The target was the polymerase beta nucleotidyltransferase domain-containing protein.

Target sequence: MKDDLRREIESALREENFTLVKIILFGSRARGNHTSESDWDILIVVKEQLSPVKKRDIWLKIYRALHRKFPGNSFDIIIKSEQEFESEKSVVNTISSEAMKEGILL

Starting antibody Fv, numbered sequentially along each chain: VH: EVQLVESGGDLVKPGGSLKLSCAASGFTFISHYMSWVRQTPDKRLEWVATIRKGINVGYYPDTVKGRFTISRDNAKNTLYLQMSSLKSEDTAMYYCTRDDYLKSAGSKQESYWGQGTSVTVSS VL: NIMMTQSPSSLAVSAGEKVTMNCKSSQSLPDYGPGKQPLAWYQQKPGQSPKLLIYWTSNRYSGVPDRFTGSGSGTDFTLTISSVQTEDLAVYYCHQGDPNYPETFGGGTKLEIK

All structures and binding effects described here were predicted rather than measured.

## Variant 1

Heavy-chain alanine 105 to proline and glycine 106 to tyrosine (CDR-H3) were examined with light-chain proline 99 to phenylalanine (CDR-L3). Predicted binding was enhanced, and all three entered the parent sequence. Heavy-chain Pro105 and light-chain Phe99 kept their predecessors' target partners, Tyr63 and Trp59 respectively. Where glycine had only grazed target Ser74, heavy-chain Tyr106 lay against target Tyr63 and His67. This added aromatic surface may have helped, although no change was isolated.

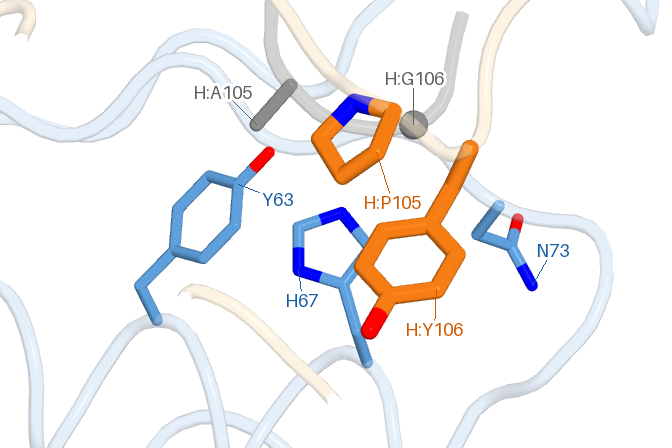
Heavy-chain alanine 105 to proline and glycine 106 to tyrosine near target Tyr63 and His67, with old side chains overlaid in gray, new ones in orange and target residues in blue. Here and below, any dashes link polar atoms that lie close in one sampled model; the discussion ignores those that don't recur across predictions.

## Variant 2

With heavy-chain asparagine 56 to serine (CDR-H2) and lysine 103 to asparagine (CDR-H3), the antibody was predicted to bind far worse than the parent sequence. Position 56 remained marginal to target Asn93, but neutral Asn103 could not maintain lysine's salt bridge to target Asp39, a plausible source of the loss.

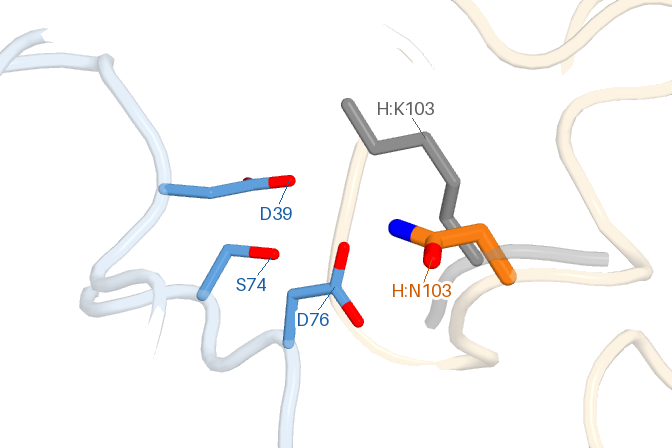
Heavy-chain lysine 103 to asparagine near target Asp39, Ser74 and Asp76.

## Variant 3

After heavy-chain serine 31 to aspartate (CDR-H1) and aspartate 99 to isoleucine (CDR-H3), computed affinity rose above that of the parent sequence, and both were kept. Serine had lacked a stable partner, whereas Asp31 formed a salt bridge with target Arg31. Position 99 made no lasting target contact in either form, though it could have acted indirectly.

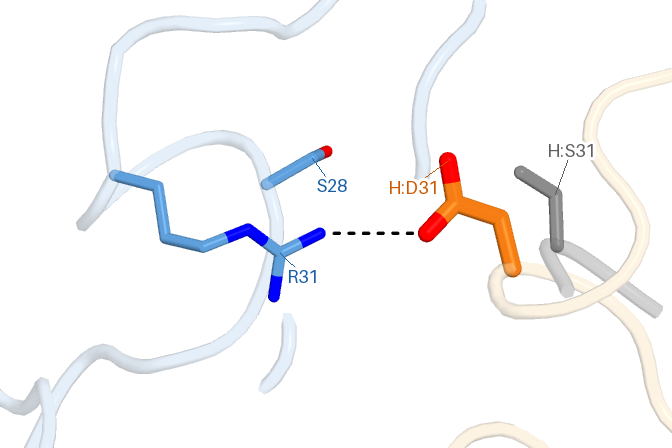
Heavy-chain serine 31 to aspartate beside target Ser28 and Arg31.

## Variant 4

The model suggested that heavy-chain isoleucine 30 to arginine (CDR-H1) with light-chain glutamate 103 to phenylalanine (CDR-L3) enhanced recognition, and both were carried forward. Their contacts did not explain this. Neither original residue had steadily engaged the target, nor did Phe103, and Arg30 approached the like charge of target Arg31. Elsewhere, heavy-chain Asn56 gained a backbone hydrogen bond to target Asn93.

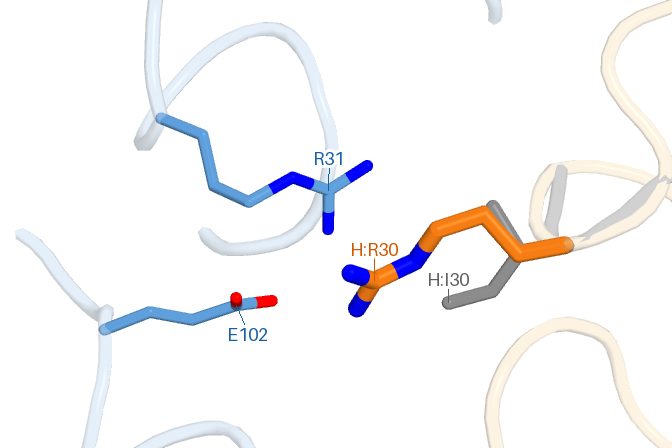
Heavy-chain isoleucine 30 to arginine near target Arg31 and Glu102.

## Variant 5

Modeling suggested that the antibody lost affinity upon changing heavy-chain arginine 30 to threonine, tyrosine 59 to arginine (CDR-H2) and proline 105 to leucine. Leucine preserved proline's contacts with target Tyr63 and His67, while Thr30 and Arg59 found no stable partners. The salt bridge from heavy-chain Asp31 to target Arg31 disappeared, which may have contributed.

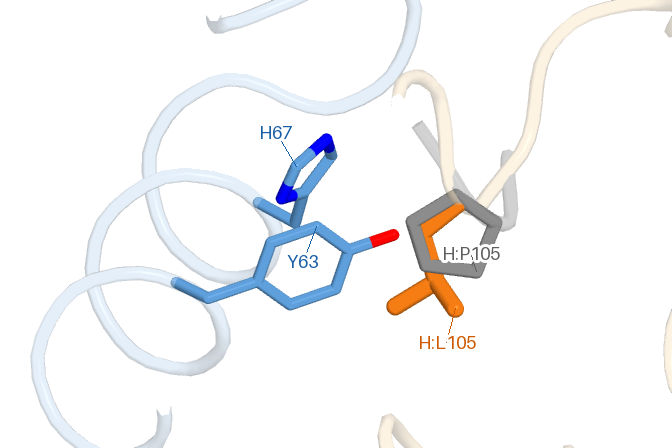
Heavy-chain proline 105 to leucine beside target Tyr63 and His67.

## Variant 6

Predicted affinity after heavy-chain leucine 102 to phenylalanine and serine 104 to glutamate was greatly reduced. Phe102 lost leucine's contact with target Trp59 and its backbone hydrogen bond to Tyr63. Glu104 still met target His67 but no longer bonded to Ser74. The larger side chains may have fitted this stretch of CDR-H3 poorly.

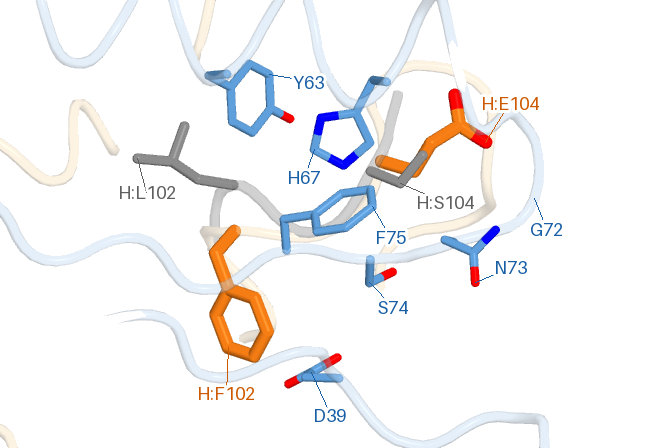
Heavy-chain leucine 102 to phenylalanine and serine 104 to glutamate near target Tyr63, His67, Ser74 and Phe75.

## Variant 7

Heavy-chain serine 104 to glycine and proline 105 to arginine were examined together, and modeled binding was diminished. Gly104 made a backbone hydrogen bond to target Tyr63 instead of Ser74, while Arg105 reached target Asp39 and the backbone of Glu37. These polar links apparently did not compensate for lost packing, including that of both positions against target His67.

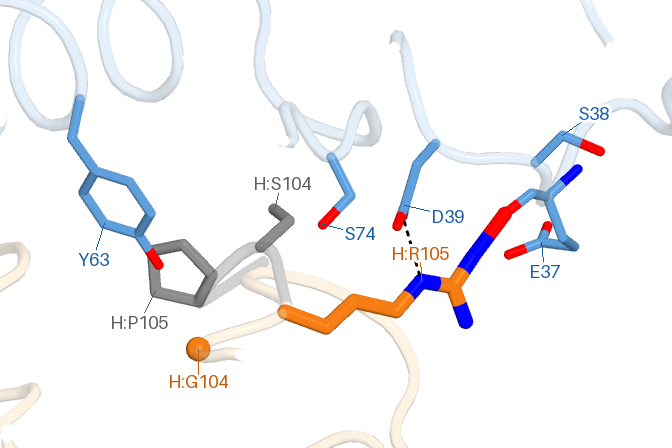
Heavy-chain serine 104 to glycine and proline 105 to arginine, overlaid near target Glu37, Asp39, Tyr63 and Ser74.

## Variant 8

The variant combining heavy-chain valine 57 to tyrosine (CDR-H2) with light-chain proline 30 to alanine (CDR-L1) and phenylalanine 99 to leucine was expected to bind about as well as the parent sequence, which was retained. The larger Tyr57 settled against target Thr94 and Ile95, while Ala30 loosened from target Leu60 and Leu99 kept Trp59 but lost Arg56. Gains and losses may have canceled.

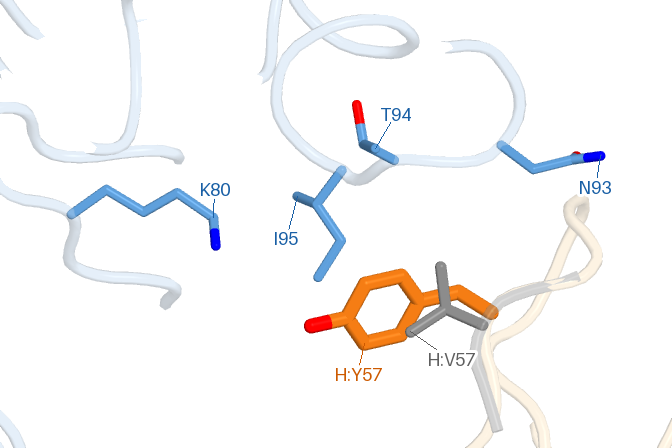
Heavy-chain valine 57 to tyrosine near target Asn93, Thr94 and Ile95.

## Variant 9

With heavy-chain arginine 52 to phenylalanine (CDR-H2) and lysine 103 to tyrosine, computed affinity sank far below that of the parent sequence. Phe52 kept the nonpolar contacts with target Phe26 and Ile95 and added Ile78, but forfeited arginine's salt bridges to Asp41 and Asp76. Tyr103 lost a backbone hydrogen bond to target Tyr63, so either change could have been costly.

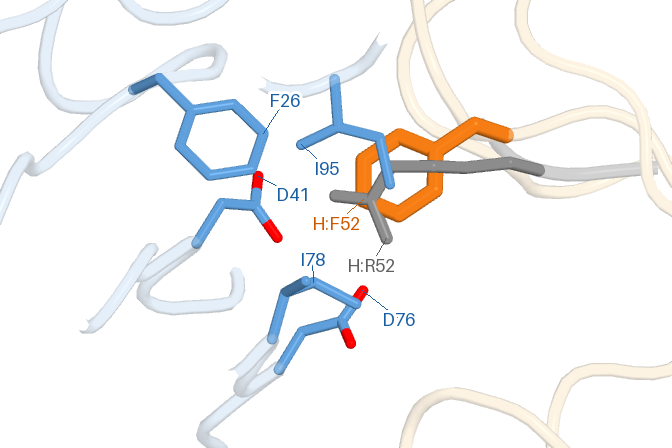
Heavy-chain arginine 52 to phenylalanine among target Phe26, Asp41, Asp76, Ile78 and Ile95.

## Variant 10

The model suggested that heavy-chain arginine 30 to isoleucine with arginine 52 to tyrosine severely hindered recognition. The restored Ile30 had no stable partner. Tyr52 rested against target Phe26 and Ile95 and hydrogen-bonded to Asp41, but a neutral hydroxyl was probably a poor substitute for a positive charge beside these aspartates.

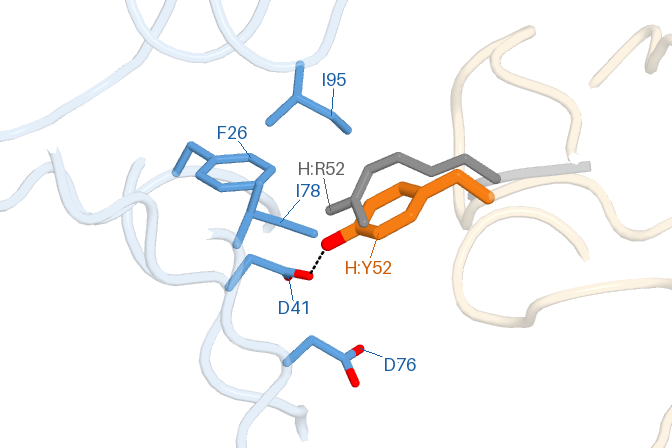
Heavy-chain arginine 52 to tyrosine among target Phe26, Asp41, Asp76 and Ile95.

## Variant 11

Modeling indicated a loss of affinity upon changing heavy-chain isoleucine 55 to tryptophan (CDR-H2) and leucine 102 to arginine. Trp55 stayed on target Glu98 but exchanged Ile95 for Glu102. Heavy-chain Arg102 left target Trp59 for a salt bridge with Asp76 and a hydrogen bond to the Ile77 backbone. Both thus surrendered hydrophobic partners, perhaps outweighing the new interactions.

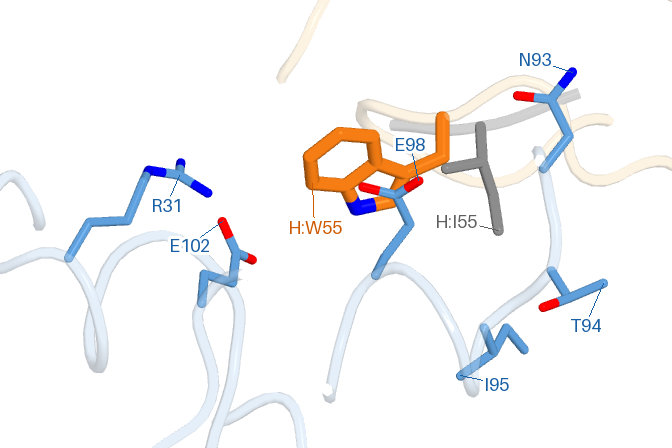
Heavy-chain isoleucine 55 to tryptophan near target Ile95, Glu98 and Glu102.

## Variant 12

Predicted affinity after heavy-chain aspartate 31 to leucine and proline 105 to isoleucine was reduced. Uncharged Leu31 could not pair with target Arg31, and the branched Ile105 lost target His67 and only skimmed Tyr63. Either loss could have accounted for the decline.

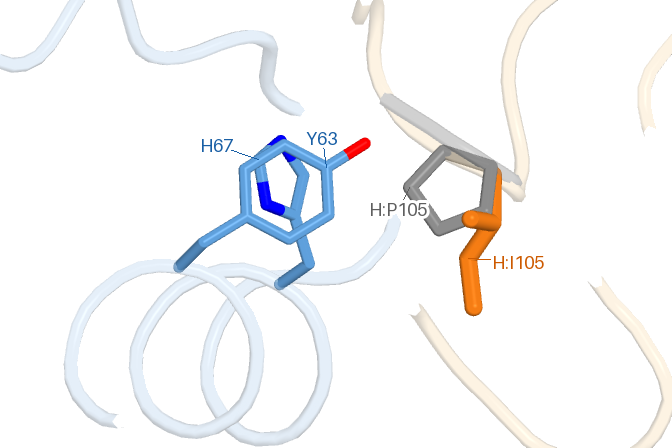
Heavy-chain proline 105 to isoleucine beside target Tyr63 and His67.

## Variant 13

Heavy-chain arginine 30 to phenylalanine and arginine 52 to leucine were examined next, and modeled binding was sharply diminished. Phe30 lay against target Arg31, which lost its salt bridge to heavy-chain Asp31. Leu52 retained only target Ile95, again suggesting that nonpolar contact could not replace arginine's pairing with target Asp41 and Asp76.

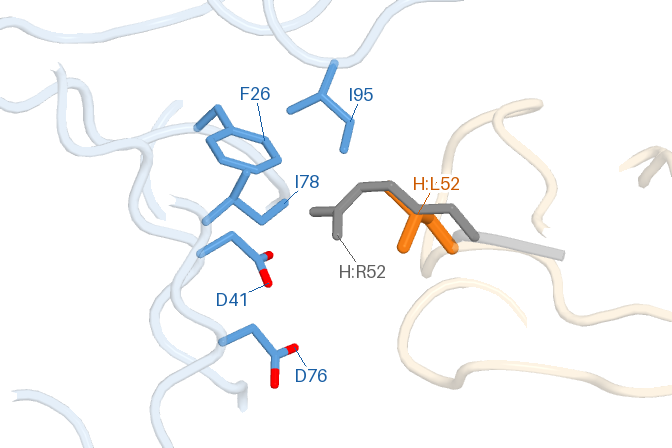
Heavy-chain arginine 52 to leucine among target Phe26, Asp41, Asp76 and Ile95.

## Variant 14

The variant carrying heavy-chain lysine 53 to arginine (CDR-H2) with light-chain tyrosine 32 to arginine (CDR-L1) and phenylalanine 99 to leucine was predicted to bind far worse. Arg53 preserved the salt bridges to target Asp39, Asp41 and Asp76. In the light chain, however, Arg32 and Pro30 lost target Leu60, and Leu99 disengaged from target Arg56 and Trp59. Weakened packing on this helical surface seemed the likelier cause.

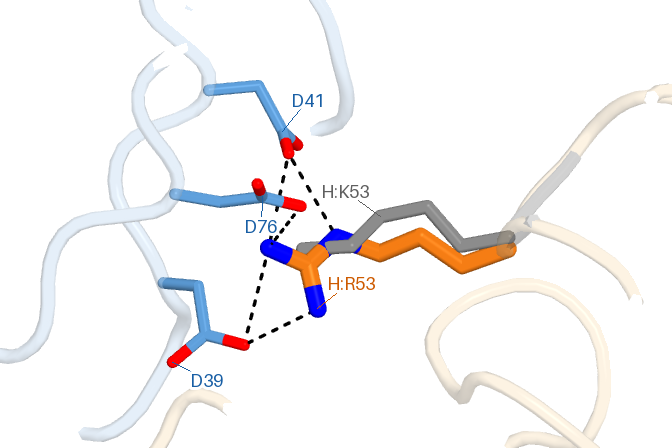
Heavy-chain lysine 53 to arginine near target Asp39, Asp41 and Asp76.

## Preferences of the target

The best design was variant 4, which also carried the changes of variants 1 and 3. It was predicted to bind far better than the starting antibody, with a confidently modeled interface.

Final sequence: VH: EVQLVESGGDLVKPGGSLKLSCAASGFTFRDHYMSWVRQTPDKRLEWVATIRKGINVGYYPDTVKGRFTISRDNAKNTLYLQMSSLKSEDTAMYYCTRIDYLKSPYSKQESYWGQGTSVTVSS VL: NIMMTQSPSSLAVSAGEKVTMNCKSSQSLPDYGPGKQPLAWYQQKPGQSPKLLIYWTSNRYSGVPDRFTGSGSGTDFTLTISSVQTEDLAVYYCHQGDFNYPFTFGGGTKLEIK

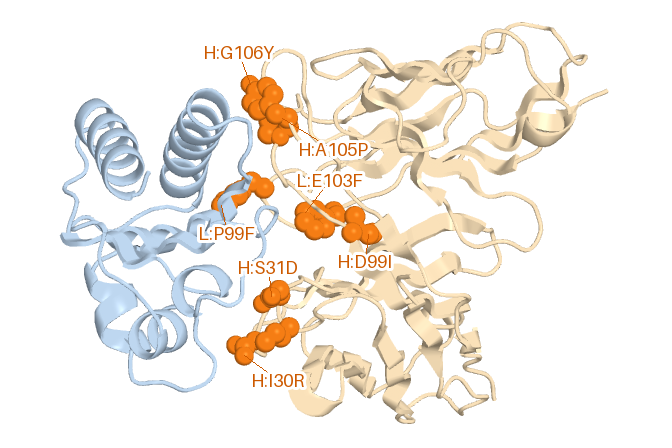
The final complex, with the target pale blue, the antibody pale orange and side chains differing from the start as orange spheres.

The predictions favored positive charge facing target Asp39, Asp41 and Asp76, supplied by heavy-chain Arg52 and Lys53, with heavy-chain Tyr33 hydrogen-bonding to Asp76. They also favored acidic heavy-chain Asp31 opposite target Arg31. The helical surface from target Trp59 to His67 suited aromatic and nonpolar partners: light-chain Pro30, Tyr32 and Phe99, and heavy-chain Leu102, Pro105 and Tyr106, alongside the small, polar Ser104.

Because changes always came in groups, these preferences remained inferences. The predictions argued most consistently against an uncharged residue at heavy-chain position 52, and also against enlarging heavy-chain residues 102 and 104 or trading packing on the helix for new salt bridges.